Mutations in a minibinder against a cupin barrel protein

The target was Cupin 2 conserved barrel domain-containing protein, from Actinomycetes.

Target sequence: MDKKSLTAAARQQLKLAASATSGRSSQTLYGGHTHSLRQTLIALTAGQSLAEHETHGEATLQVLTGTLILICGTNEWKGSPGDLLVIPSARHSVKAIDDAVFLLTVAK

Starting binder sequence: SRRAREFVERIREVHEKLKAGDEQAAKDFHGDPKNFKRFEELFKGDFEAIALFDEMANVVDPERFEELIDVLEDIIERMEHQ

All structures and outcomes described here were computed, and none was measured in an experiment.

1. With E40L and E55D, predicted affinity fell below that of the starting design, which remained the working design. Binder E40, on helix 3, had formed a salt bridge with target R24, while E55, on helix 4, lay along target strand residues S26 to T28 and hydrogen-bonded to the backbone and side chain of T28. The candidate could not be placed reliably. Leucine has no charge and aspartate has less reach, so either mutation could have been responsible.

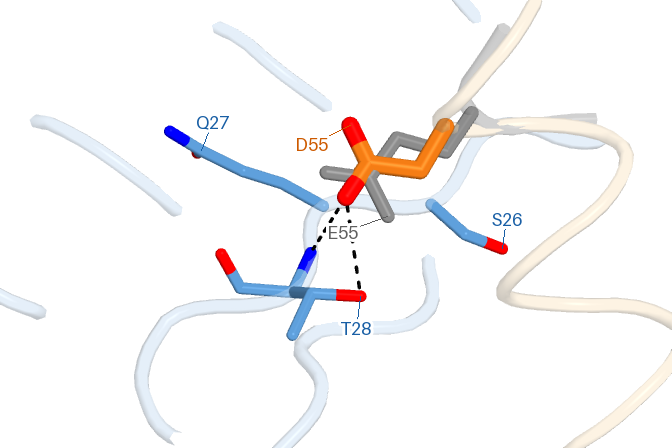
E55D beside target S26, Q27 and T28, with the old side chain gray, the new one orange and target residues blue. Throughout, dashed lines are the polar contacts of just the one model drawn; only those that persist from model to model count as bonds in the text.

2. The F47W candidate's modelled affinity was higher, and it became the working design. On helix 4, the phenylalanine had sat among target I42, L50, H53, F102 and L104. Tryptophan kept L50, H53 and L104, reached H92, S93 and V94, and hydrogen-bonded to the backbone of target A51. The larger ring probably filled this largely hydrophobic pocket better, and its NH supplied a donor that phenylalanine lacks.

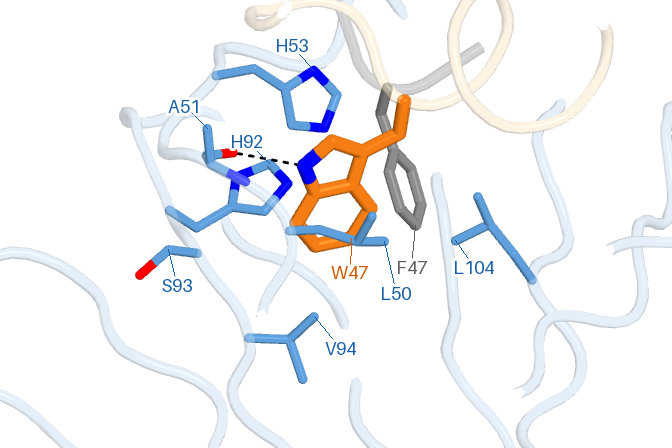
F47W among target L50, A51, H53, H92, V94 and L104.

3. After D54S and R64Y, predicted binding deteriorated sharply. Binder D54 had been salt-bridged to target R24, and R64, on helix 5, had rested against target T28. No dependable model of the complex emerged. Losing the charge pair was a plausible cause, but the tyrosine may also have contributed.

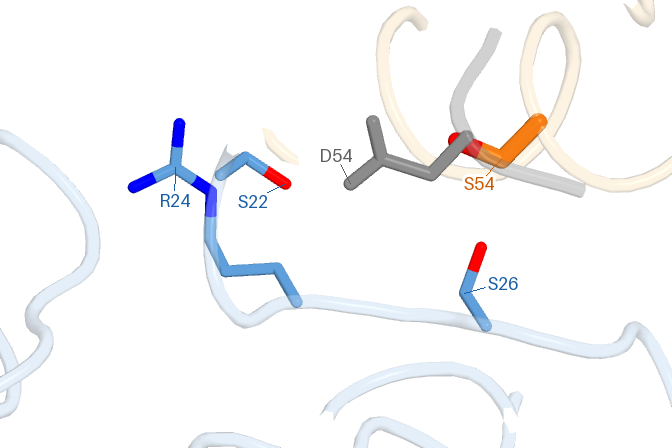
D54S near target S22, R24 and S26.

4. The candidate with A51G, R64Q and E66I was predicted to bind about as well as the working design and was not kept. Glycine only grazed target S26, and binder positions 64 and 66 let go of target T28 and H33. The binder shifted, losing the bridge from its E40 to target R24 and gaining one from its D74 to target R38, so losses and gains may have cancelled.

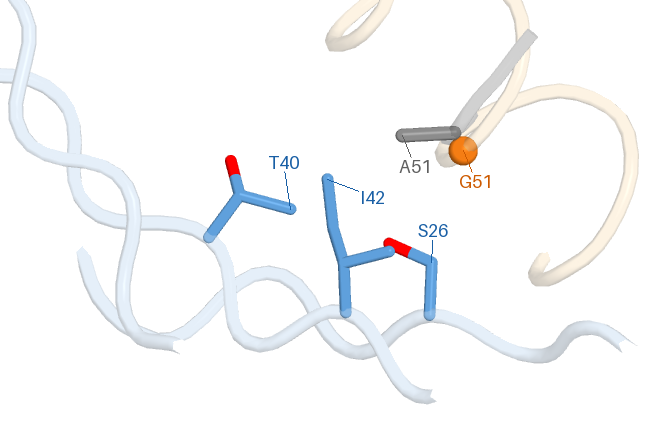
A51G near target S26, T40 and I42.

5. Against the working design, I50M with D54Q was computed to be weaker. The methionine settled against target L50, and the glutamine stayed beside target R24 but without the salt bridge. The added packing apparently did not make up for the missing charge, though neither mutation was tried alone.

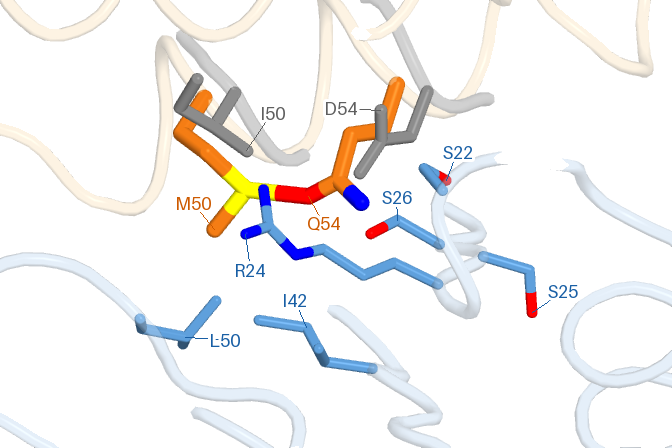
D54Q and I50M with target R24, S26, I42 and L50.

6. W47S diminished the predicted affinity. Serine hydrogen-bonded to target H53 and the backbone of target A51, but gave up target L50, H92, S93, V94 and L104, and the binder moved. Since the backbone bond survived, the ring's value probably lay largely in filling the pocket.

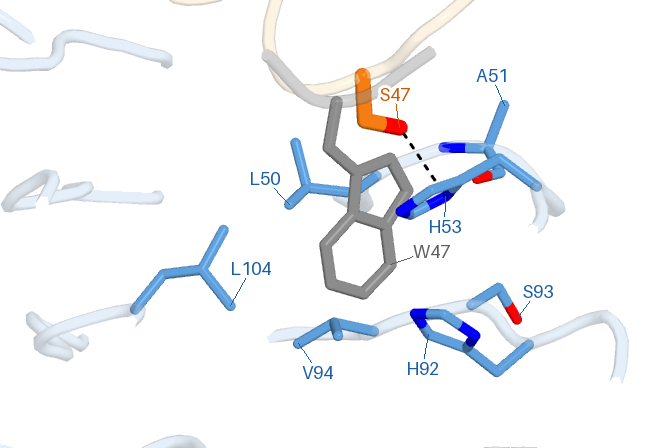
W47S among target L50, A51, H53, H92, V94 and L104.

7. With N58M, E66T and D70N, modelled affinity was far lower than the working design's. Binder position 58 still touched target L16, and position 70 still hydrogen-bonded to target H33. Position 66 lost its hold on H33, but that had been tolerated in candidate 4, and here binder E67 took up contact with the histidine. The contacts did not explain so large a drop.

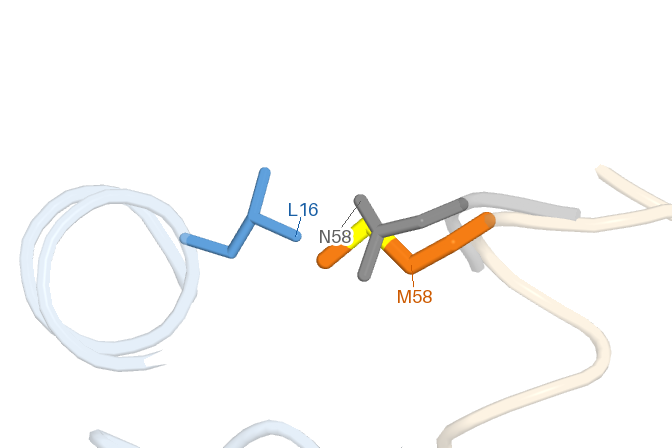
N58M beside target L16.

8. Predicted binding after D70E remained comparable, and the mutation was not carried forward. The longer acid leaned against target H33 instead of hydrogen-bonding to it, suggesting that this particular bond to the loop was replaceable.

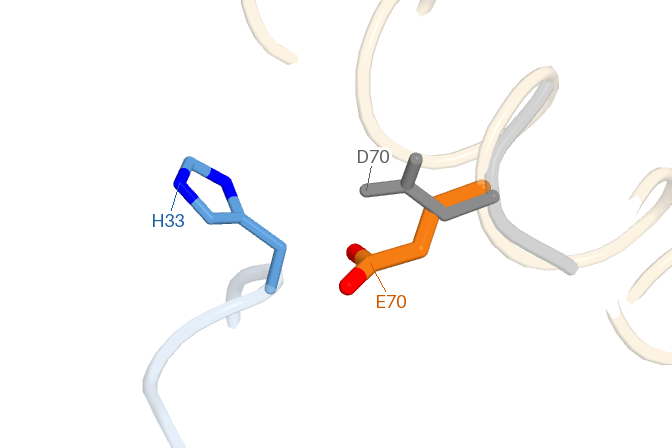
D70E beside target H33.

9. The candidate with N58I, E66M and V71I behaved as an improved binder in the predictions and became the working design. Binder V71 had made no lasting contact, whereas isoleucine reached target G32 and R38. Meanwhile I58 only brushed target L16, and M66 left target H33. The binder shifted, bringing its E48 against target V106, R64 to the backbone of target T28 and D74 against H33, while its E40 parted from target R24. The new helix 5 contacts may have helped, but no single mutation could be credited.

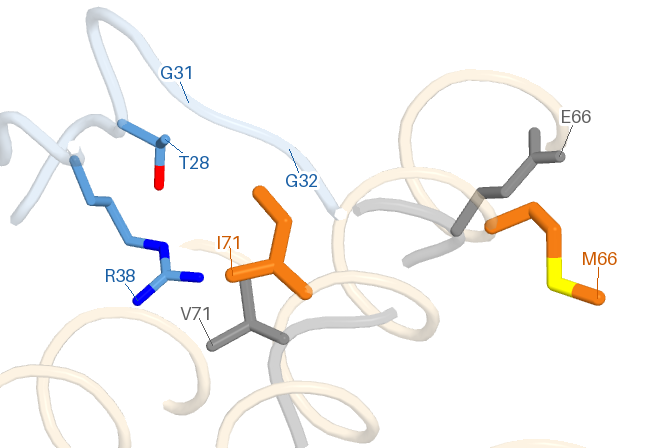
V71I and E66M near target T28, G31, G32 and R38, with the old binder laid onto the new pose.

10. Compared with the new working design, F36K was predicted to be weaker. The helix 3 phenylalanine had lain against target R24, whereas lysine scarcely reached target S22. Binder E40 regained its bridge to R24, but this was not enough. An aromatic face probably suited the arginine better than another positive charge did.

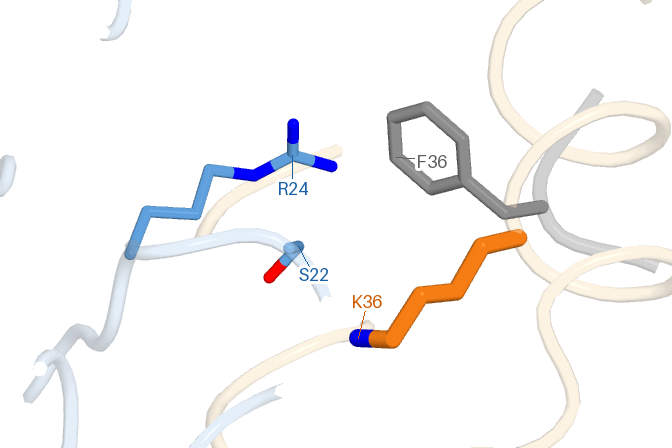
F36K near target S22 and R24.

11. P33E retained about the same computed affinity and was not adopted. Neither proline nor glutamate at this helix 3 position touched the target consistently, which fitted the neutral result.

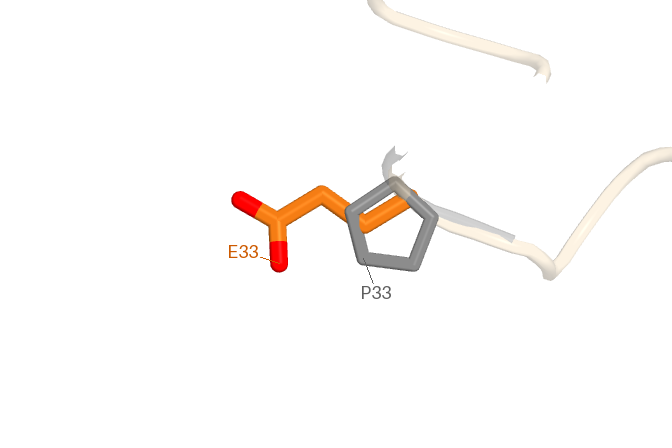
P33E, with no target residue close enough to be drawn.

12. Expected affinity with E55I and L68M was far lower, and the model found no convincing placement. Binder L68 had only skimmed target T28, but E55 had hydrogen-bonded to its backbone and hydroxyl, which an isoleucine side chain cannot do. That made E55I the likelier cause, although it was not isolated.

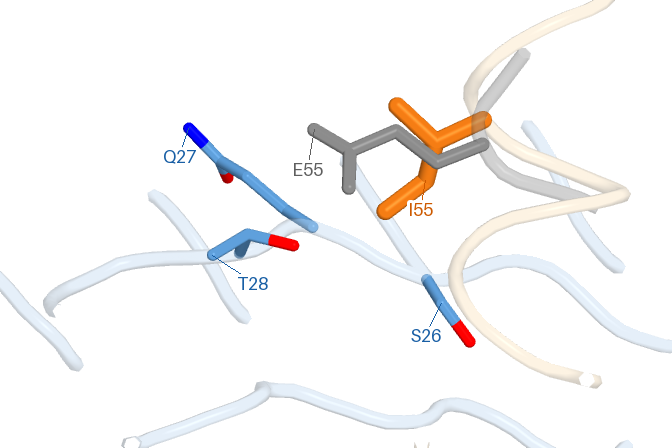
E55I by target S26, Q27 and T28, with the candidate laid onto the earlier design's pose.

13. After E55K and R64N, modelled binding deteriorated severely, again without a reliable complex. Both original binder residues had hydrogen-bonded to target T28. Lysine replaced an acceptor with a donor, and asparagine is much shorter than arginine, so both links to the strand may have failed.

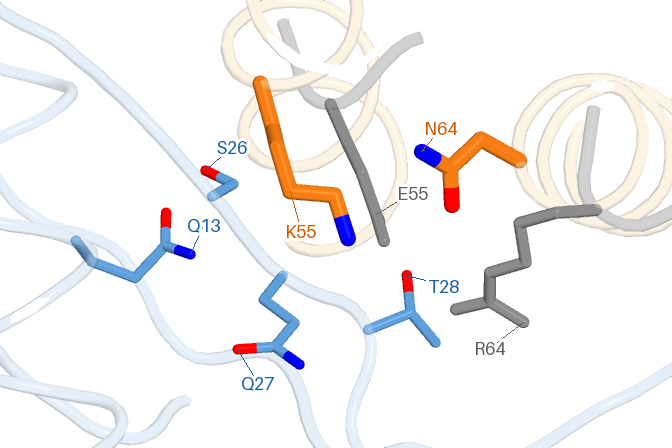
E55K and R64N by target Q13, S26, Q27 and T28, with the candidate laid onto the earlier design's pose.

14. The candidate with F36L, D46N and D54Y was predicted to be a badly compromised binder. Position 36 slipped from target R24 to S22, while loop position 46 stayed at the fringe of target H53. The tyrosine hydrogen-bonded to R24 and touched target S25 and L50, but the salt bridge was gone. The binder also shifted, losing the bond from its R64 to target T28 and the contact of its I71 with target R38. Removing both the phenylalanine and the acid beside R24 probably cost more than the new contacts returned.

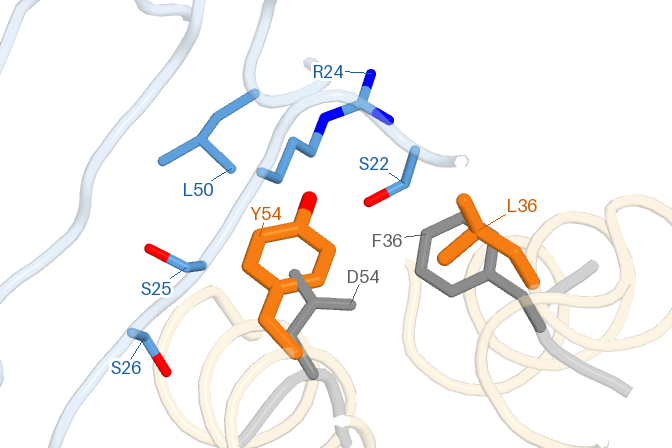
D54Y and F36L with target S22, R24, S25 and L50.

15. Against the working design, I58N with I71D was computed to be stronger, and both mutations were carried forward. The restored asparagine again lay against target L16. Aspartate kept the contacts with target G32 and R38, adding a salt bridge to R38 and a hydrogen bond to the backbone of target H33. Binder E48 released R38, and R64 lost its bond to target T28. D71 may have been the better placed partner for the arginine, though N58 could have shared the credit.

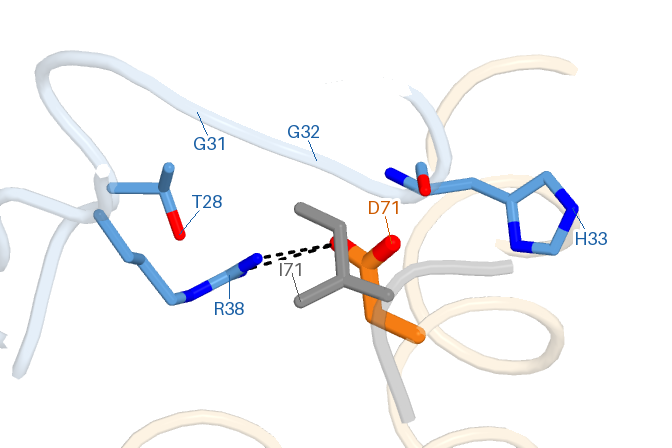
I71D near target G32, H33 and R38.

16. G45P with I50L diminished predicted affinity relative to that design. The binder's loop backbone at position 45 gained a hydrogen bond to target H53 and the new leucine met target R24, while binder Q82 lost its packing against target H56. The contacts gave no clear explanation, though proline may have strained a loop suited to glycine.

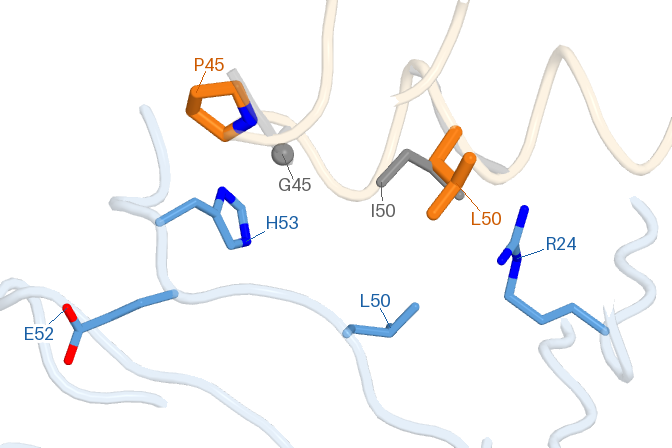
G45P and I50L near target R24, L50, E52 and H53.

17. The I50V candidate's modelled affinity was about the same, and the working design stood. Both side chains made only glancing contact with target R24 and L50, so removing a methyl group presumably cost little.

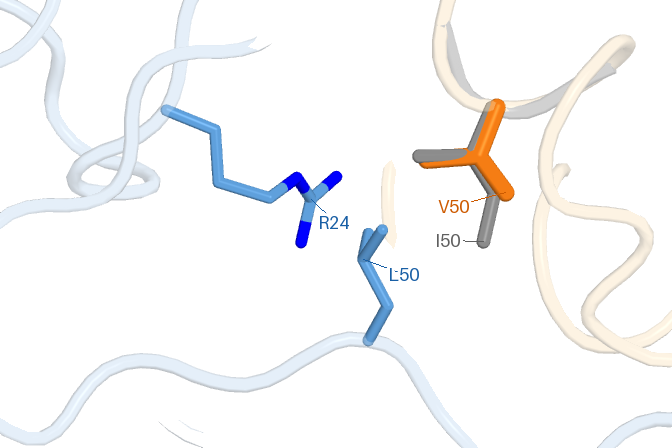
I50V near target R24 and L50.

The best design overall was candidate 15, which differed from the start by F47W, E66M and V71D. It was predicted to bind far better than the start, with a confidently modelled interface.

Final sequence: SRRAREFVERIREVHEKLKAGDEQAAKDFHGDPKNFKRFEELFKGDWEAIALFDEMANVVDPERFMELIDDLEDIIERMEHQ

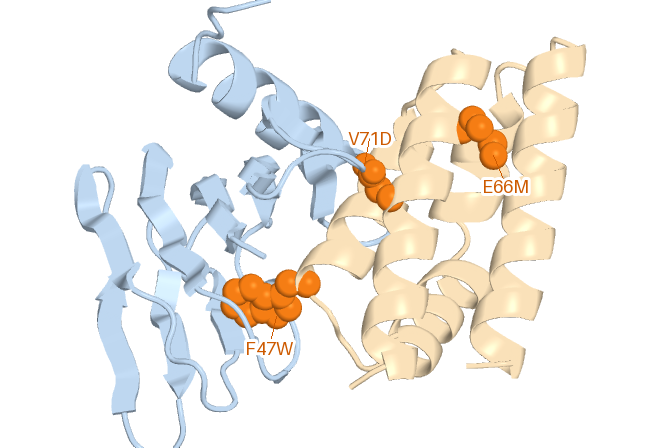
The whole final complex, with the target pale blue, the binder pale orange and side chains that differ from the start as orange spheres.

The predictions favored a binder anchored through helix 4: tryptophan at 47 to fill the pocket around target L50, H53, V94 and L104, aspartate at 54 to pair with target R24, and glutamate at 55 to hydrogen-bond to target T28. On helix 3 they preferred phenylalanine to lysine at 36, near target T21, S22 and R24, with binder E40 also bridging to R24 in the final complex. On helix 5 they favored aspartate at 71, facing target R38 and the H33 backbone, a gain seen together with asparagine at 58 on helix 4.

They argued against a small residue at binder position 47 and against replacing D54 or E55, although those acids were only ever changed alongside other mutations. Binder positions 33, 50 and 70 tolerated the single mutations tried, and position 66 did not need to touch the target. Extra contacts elsewhere did not rescue candidates that had lost the pocket-filling ring or the salt bridge from D54.